The target was a phage tail assembly chaperone from Pseudomonas.

Target sequence: MWARIESSIVAELTDVDPQGRYHKSLIWQACSNDIGLGWSFVDGTFSVPLGDSDETLAANERYWRDGELVSNEWLVTRHRDEQEVGSATTLTDEQYSQLLLYRKELRDWPIHPDFPDSAARPLPPEWLRPKPVT

Starting minibinder sequence: GPEEDERLFSVEFLEEEGRVWVIIRNKGPPERLLTEMSLEVVEELLRTGRYSEYLHRLSPSMKERAVRLIERKVREYRAQ

The two are predicted to dock like this:
Amino acid sequence: MWARIESSIVAELTDVDPQGRYHKSLIWQACSNDIGLGWSFVDGTFSVPLGDSDETLAANERYWRDGELVSNEWLVTRHRDEQEVGSATTLTDEQYSQLLLYRKELRDWPIHPDFPDSAARPLPPEWLRPKPVT
Amino acid sequence: GPEEDERLFSVEFLEEEGRVWVIIRNKGPPERLLTEMSLEVVEELLRTGRYSEYLHRLSPSMKERAVRLIERKVREYRAQ
Repeated sequence: MWARIESSIVAELTDVDPQGRYHKSLIWQACSNDIGLGWSFVDGTFSVPLGDSDETLAANERYWRDGELVSNEWLVTRHRDEQEVGSATTLTDEQYSQLLLYRKELRDWPIHPDFPDSAARPLPPEWLRPKPVT
Repeated sequence: GPEEDERLFSVEFLEEEGRVWVIIRNKGPPERLLTEMSLEVVEELLRTGRYSEYLHRLSPSMKERAVRLIERKVREYRAQ
């Protein structure tokens, strides 16, 4: 494993030697596979995150939430357009209901008791998740 | 759509000493570098569909959006 270090923080991880693949301005450190994103790297030592500020975590979570709402809005528009012209819809009624519920959970994410913990993010319906690569 | 993806991410090209580098950022706030890879590697990952192994900090749906934007920007760059 290799960790990209940016301002003493693990910003990126790869299991492939970054030499020649990534720009030379990027700083990489060989690491074990238990090193995580957001870990500190100071004086040659990796350590678990001491914590980001609450403001930074909340900002990141609002950014993610807004991106999710934007990314799936076209599905709502398409479904409504299909209904208006009386054509068969691409999503089933169940799928459309799941989408609308997910979007409501996204809108309500900032008032969720576990906000801004990214582990507690609303989960998309299974049919909306991208397929694994390869 | 595509204009909305550009509000979330930026994809820039740096030509340096006969090589081309693809700089991908999350616009934030705060703005964050997602990665800076050679164009050849980016094109390989797009061709093989292995790009989801990278961009670790993005949700599955955001990875999809970023990849669509990257693919479009690479295509536009090559068409110049």

All structures and binding outcomes described here were predicted from modeled complexes, and none was measured.

The first variant carried H56Q, in a binder loop where His56 packed against target Leu13 and hydrogen-bonded to its backbone. The mutation was predicted to be affinity-enhancing and entered the parent sequence. In a shifted pose, Gln56 kept both interactions and also packed against target Glu12. Its flexible amide side chain may have fitted this target strand better than a rigid ring.

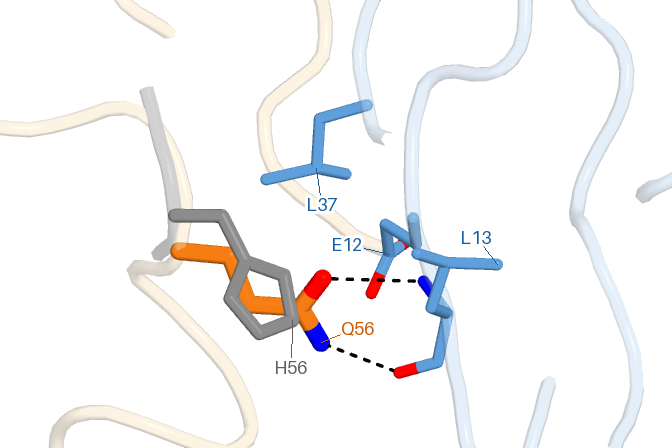
H56Q near target Glu12, Leu13 and Leu37, with the earlier binder overlaid on the new pose (old side chain gray, new orange, target residues blue). Throughout, dashed lines are the polar contacts of just the one model drawn; some don't hold up in repeat predictions, and the text doesn't count them.

E17N and W21L were introduced together. Binder Glu17, in a loop, grazed target Lys24, while Trp21, on the second strand, lay against target Tyr22 and His23. With this pair, the modeled complex seemed far more loosely bound, and the parent was retained. No reliable pose emerged. Loss of the broad indole surface was a plausible cause, although neither mutation was tested alone.

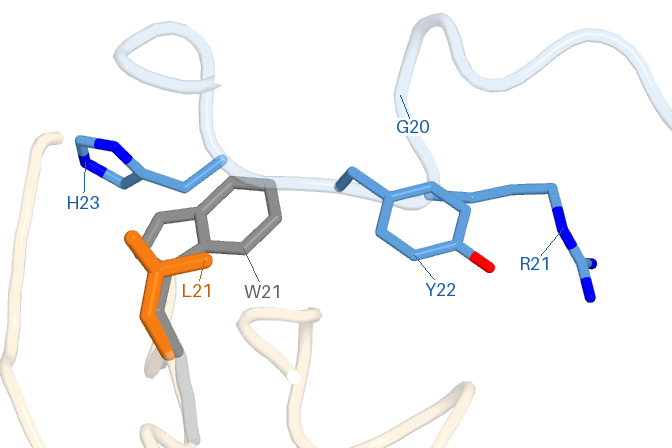
W21L overlaid on the parent's pose, with target Gly20, Arg21, Tyr22 and His23.

L34I was evaluated on the binder's third strand, where the Leu34 backbone hydrogen-bonded to target Arg4. The prediction was neutral, and leucine stayed. The pose moved but the bond persisted, as might be expected of a main-chain contact.

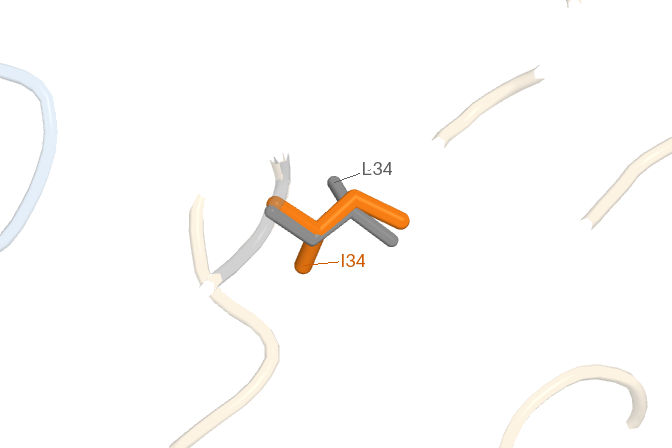
L34I, with the earlier binder overlaid on the new pose.

E53T altered a residue in the binder's third helix that only brushed target Tyr22. It was expected to leave affinity intact and was not adopted. In a shifted pose, Thr53 lightly touched target Glu12, Leu13, Thr14 and Tyr22, while binder Gln56 lost its packing on Glu12. Such glancing contacts probably added little.

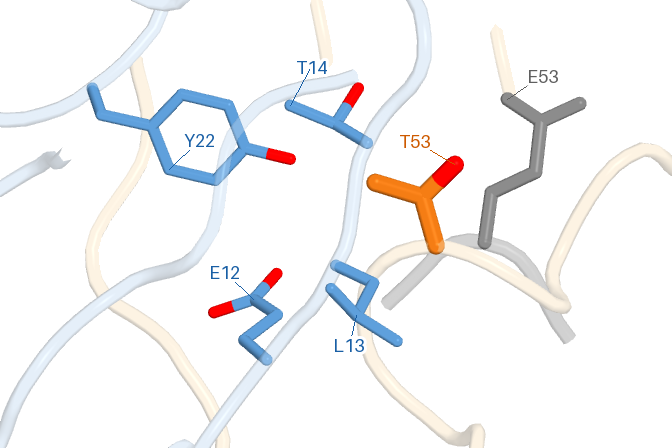
E53T beside target Glu12, Leu13, Thr14 and Tyr22.

The next variant combined N26H and E36M. Binder Asn26, on the second strand, had no stable target contact in the parent; Glu36, on the third, packed against target His23 and paired with it backbone to backbone. The combination was predicted to be affinity-enhancing and became the parent sequence. Met36 preserved those interactions and added target Leu26, a suitable partner for a nonpolar side chain, while His26 packed against target Ala119. As the pose shifted, binder Ser59 and Ser61 gained hydrogen bonds to target Asp114, and binder Met62 met target Ala120. The broader interface may have accounted for the gain, which could not be assigned to either mutation alone.

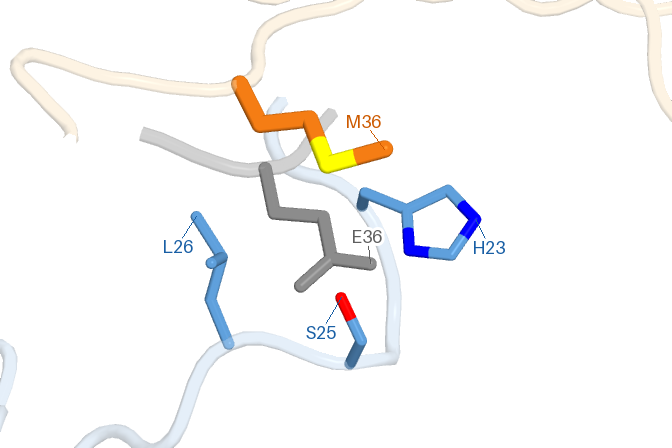
E36M with target His23, Ser25 and Leu26.

E64A shortened a residue in the binder's fourth helix that had no persistent target contact. The modeled complex seemed just as tightly bound, and the parent was unchanged. Ala64 also made no lasting contact, suggesting that the position mattered little to the interface.

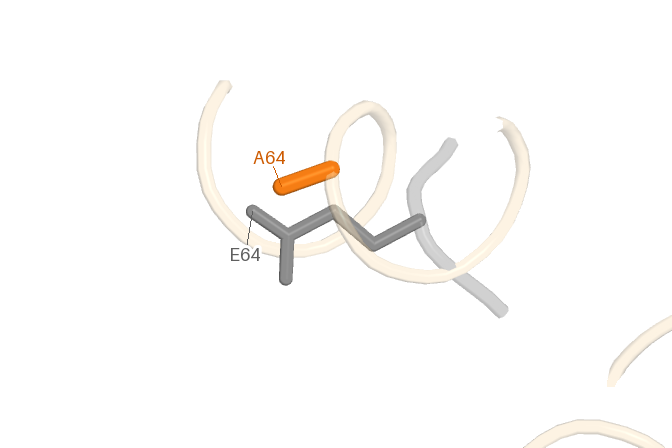
E64A in the binder's fourth helix.

L34V was evaluated at the binder position whose backbone bonded to target Arg4. The computed effect was neutral, and the mutation was set aside. Val34 held that bond, although neighboring binder Leu33 lost its own to Arg4. A smaller aliphatic side chain apparently sufficed.

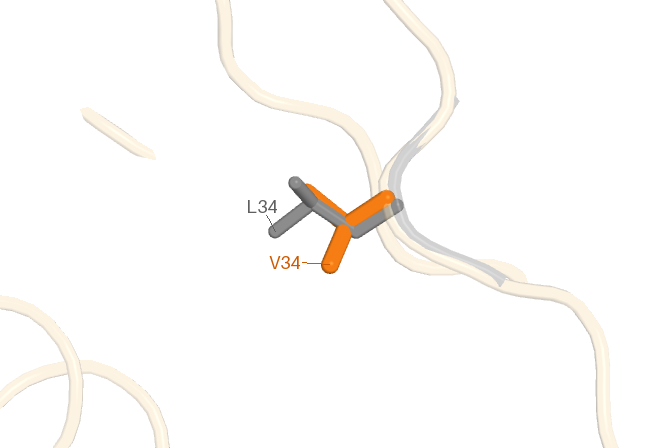
L34V, with the earlier binder superposed on the new pose.

M36I replaced the binder methionine that lay against target His23 and Leu26. Affinity was expected to hold steady, and Met36 was retained. Ile36 reproduced the packing and the backbone pairing with His23, suggesting that either hydrophobic shape fitted. Binder Arg7 also ceased to sit near the like-charged target Arg129, without evident benefit.

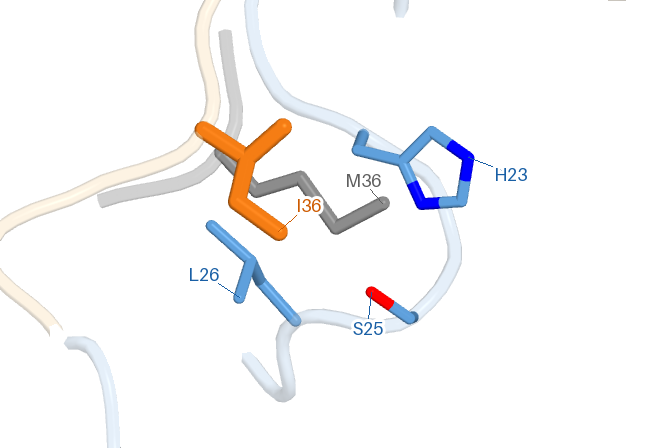
M36I beside target His23, Ser25 and Leu26.

S52A removed a hydroxyl from the binder's third helix, at a site without steady target contact. It was predicted to be affinity-enhancing and was carried forward. Ala52 gained no contact, and binder Met36 lost its packing on target Leu26, so the contacts did not explain the result. Alanine's high helix propensity may have stabilized the binder.

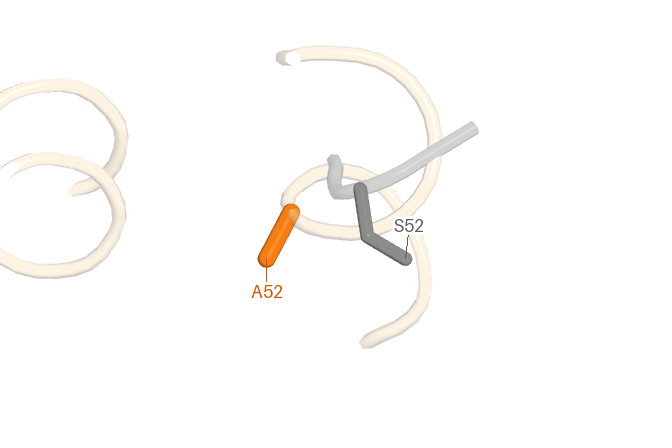
S52A in the binder's third helix.

L34I was revisited in this new parent, where binder Leu34 still bonded through its backbone to target Arg4. The modeled complex seemed about as tightly bound, and the parent stood. Ile34 kept the bond while binder Leu33 lost its own, again suggesting indifference among aliphatic side chains.

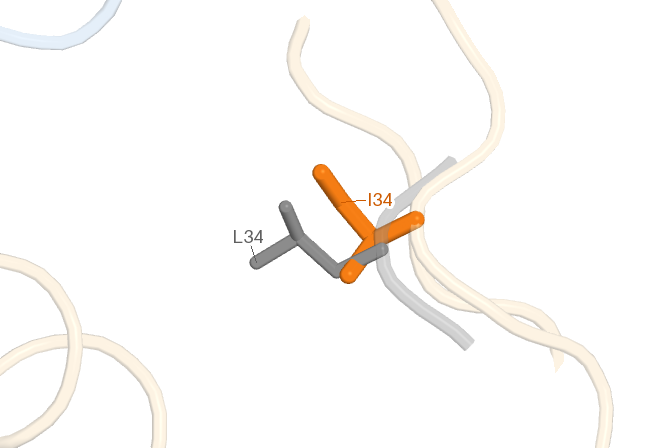
L34I on the binder's third strand.

L34I was then evaluated with E71R, pairing the residue bonded to target Arg4 with a fourth-helix glutamate that had no stable target partner. The prediction was unfavorable, and the variant was dropped. Ile34 kept its backbone bond, Arg71 found no partner, and binder Met36 regained target Leu26. Because L34I alone had been neutral, the charge reversal was the likelier cause.

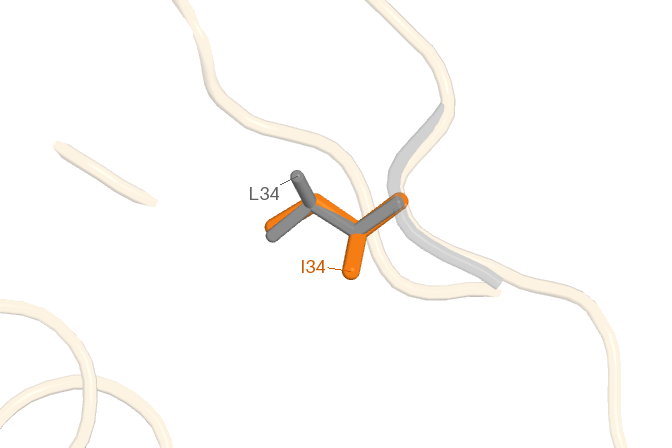
L34I from the L34I/E71R variant, with the earlier binder overlaid on the new pose.

Another variant joined L34I to E64A; of the two original binder residues, only Leu34 engaged the target, at Arg4. The pair was expected to leave affinity intact and was not kept. The backbone bond survived and Ala64 made no steady contact, consistent with each mutation's earlier neutrality.

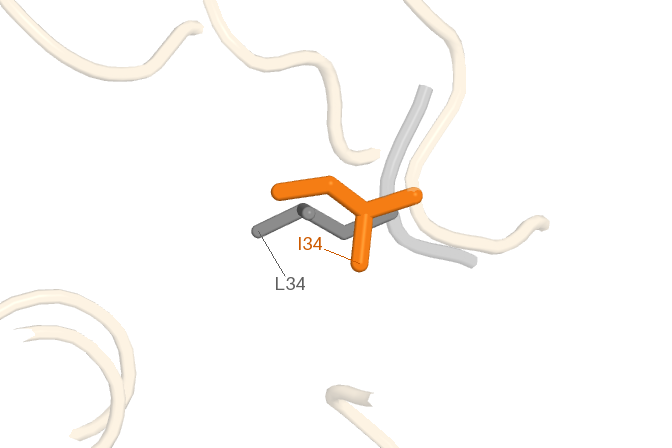
L34I from the L34I/E64A variant.

E64A was also examined alone in this parent, where binder Glu64 still lacked a regular target contact. It was predicted to be affinity-neutral, and glutamate stayed. Ala64 likewise had no partner, so the charge appeared dispensable.

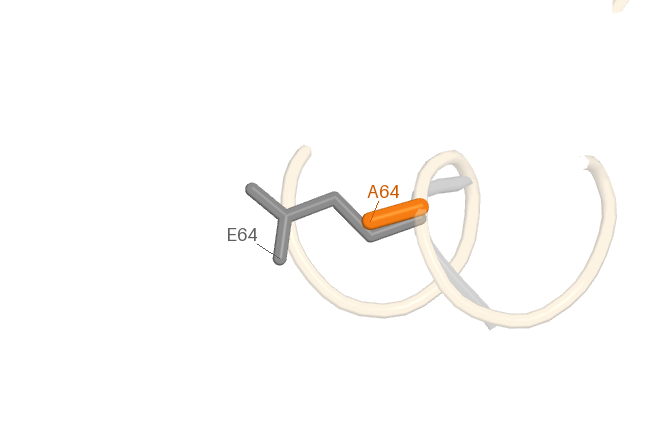
Binder position 64 with the E64A mutation.

L34I was next combined with V74I. Binder Leu34 bonded to target Arg4, whereas Val74, in the fourth helix, made no sustained target contact. The modeled complex seemed just as tightly bound, and neither mutation was adopted. Ile34 retained the bond, Ile74 gained nothing, and binder Arg7 lost its packing on target Leu123. Both substitutions were conservative, which probably limited their effect.

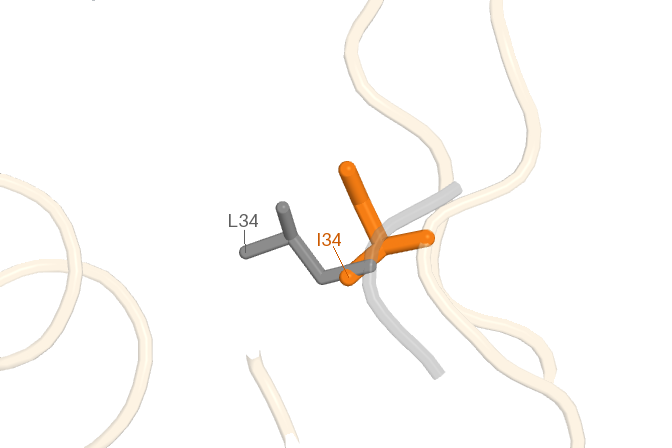
L34I from the L34I/V74I variant.

E71R was evaluated by itself, replacing binder Glu71, which had no consistent target contact. The computed effect was unfavorable, and Glu71 was retained. As before, Arg71 had no partner and binder Met36 regained target Leu26. This isolated the penalty to E71R, but the contacts did not account for it; altered electrostatics within the binder was one possibility.

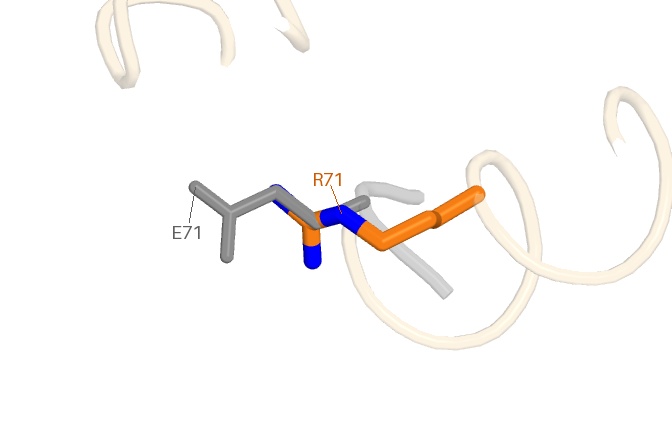
E71R in the binder's fourth helix.

L14F enlarged a residue on the binder's first strand that just reached target His23. It was expected to lower affinity and was discarded. Nevertheless, Phe14 packed against His23, binder Glu17 formed a salt bridge with target Lys24, and binder Met36 contacted target Leu26. These additions did not explain the decline, though the ring may have crowded a site already shared by binder Glu16, Trp21 and Met36.

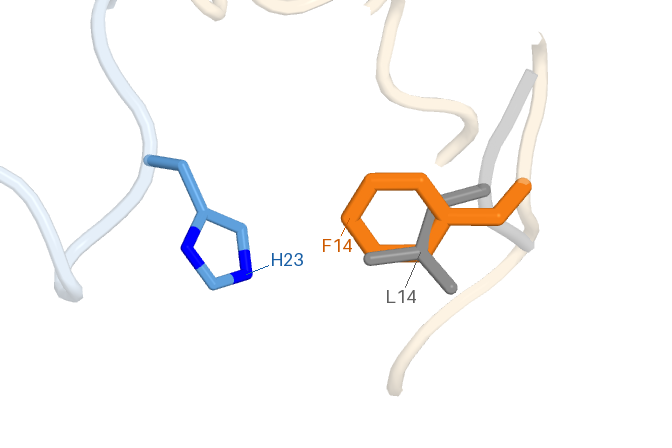
L14F next to target His23.

Q56G removed the binder side chain that packed against target Glu12 and Leu37 and hydrogen-bonded to the backbone of target Leu13. It was predicted to be affinity-reducing, and Gln56 was kept. Gly56 merely grazed Leu37, and binder Arg57 lost its packing on target Ala11. The position probably needed a side chain able to pack and hydrogen-bond, as both histidine and glutamine had done.

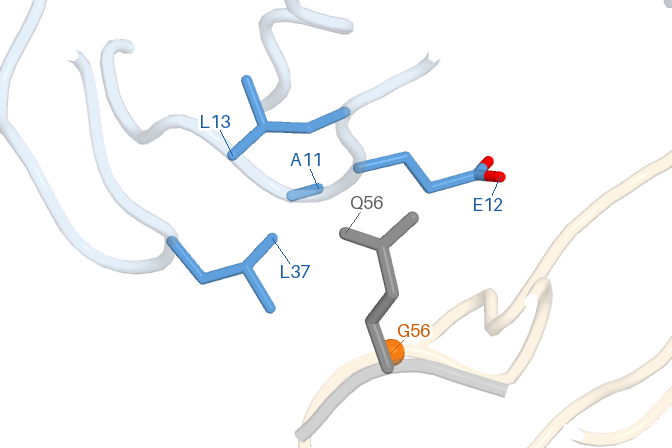
Q56G with target Ala11, Glu12, Leu13 and Leu37.

The best design carried N26H, E36M, S52A and H56Q. It was predicted to bind far better than the starting design, with a confidently modeled interface.

Final sequence: GPEEDERLFSVEFLEEEGRVWVIIRHKGPPERLLTMMSLEVVEELLRTGRYAEYLQRLSPSMKERAVRLIERKVREYRAQ

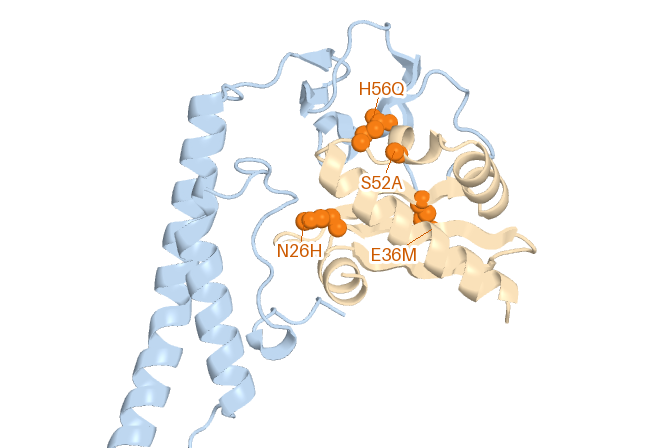
The final complex, with the target pale blue, the binder pale orange and side chains differing from the start as orange spheres.

Overall, the predictions favored a binder that paired its backbone with target Arg21 and His23, through Ser38 and Met36, and covered target Tyr22 and His23 with large side chains, including Trp21. Methionine or isoleucine suited binder position 36. At binder position 56, glutamine, which bonded to the target Leu13 backbone and packed on either side, outperformed histidine and glycine. The favored pose also engaged target Asp114, Ala119 and Ala120 through binder Ser61, His26 and Met62, respectively, although these contacts were not tested individually.

Binder position 34, which met target Arg4 through its backbone, accepted leucine, isoleucine or valine, and alanine was preferred to serine at position 52 despite making no steady contact. The predictions disfavored the E17N/W21L pair most strongly, and also phenylalanine at binder position 14, glycine at 56 and arginine at 71. Added contacts alone did not ensure tighter predicted binding.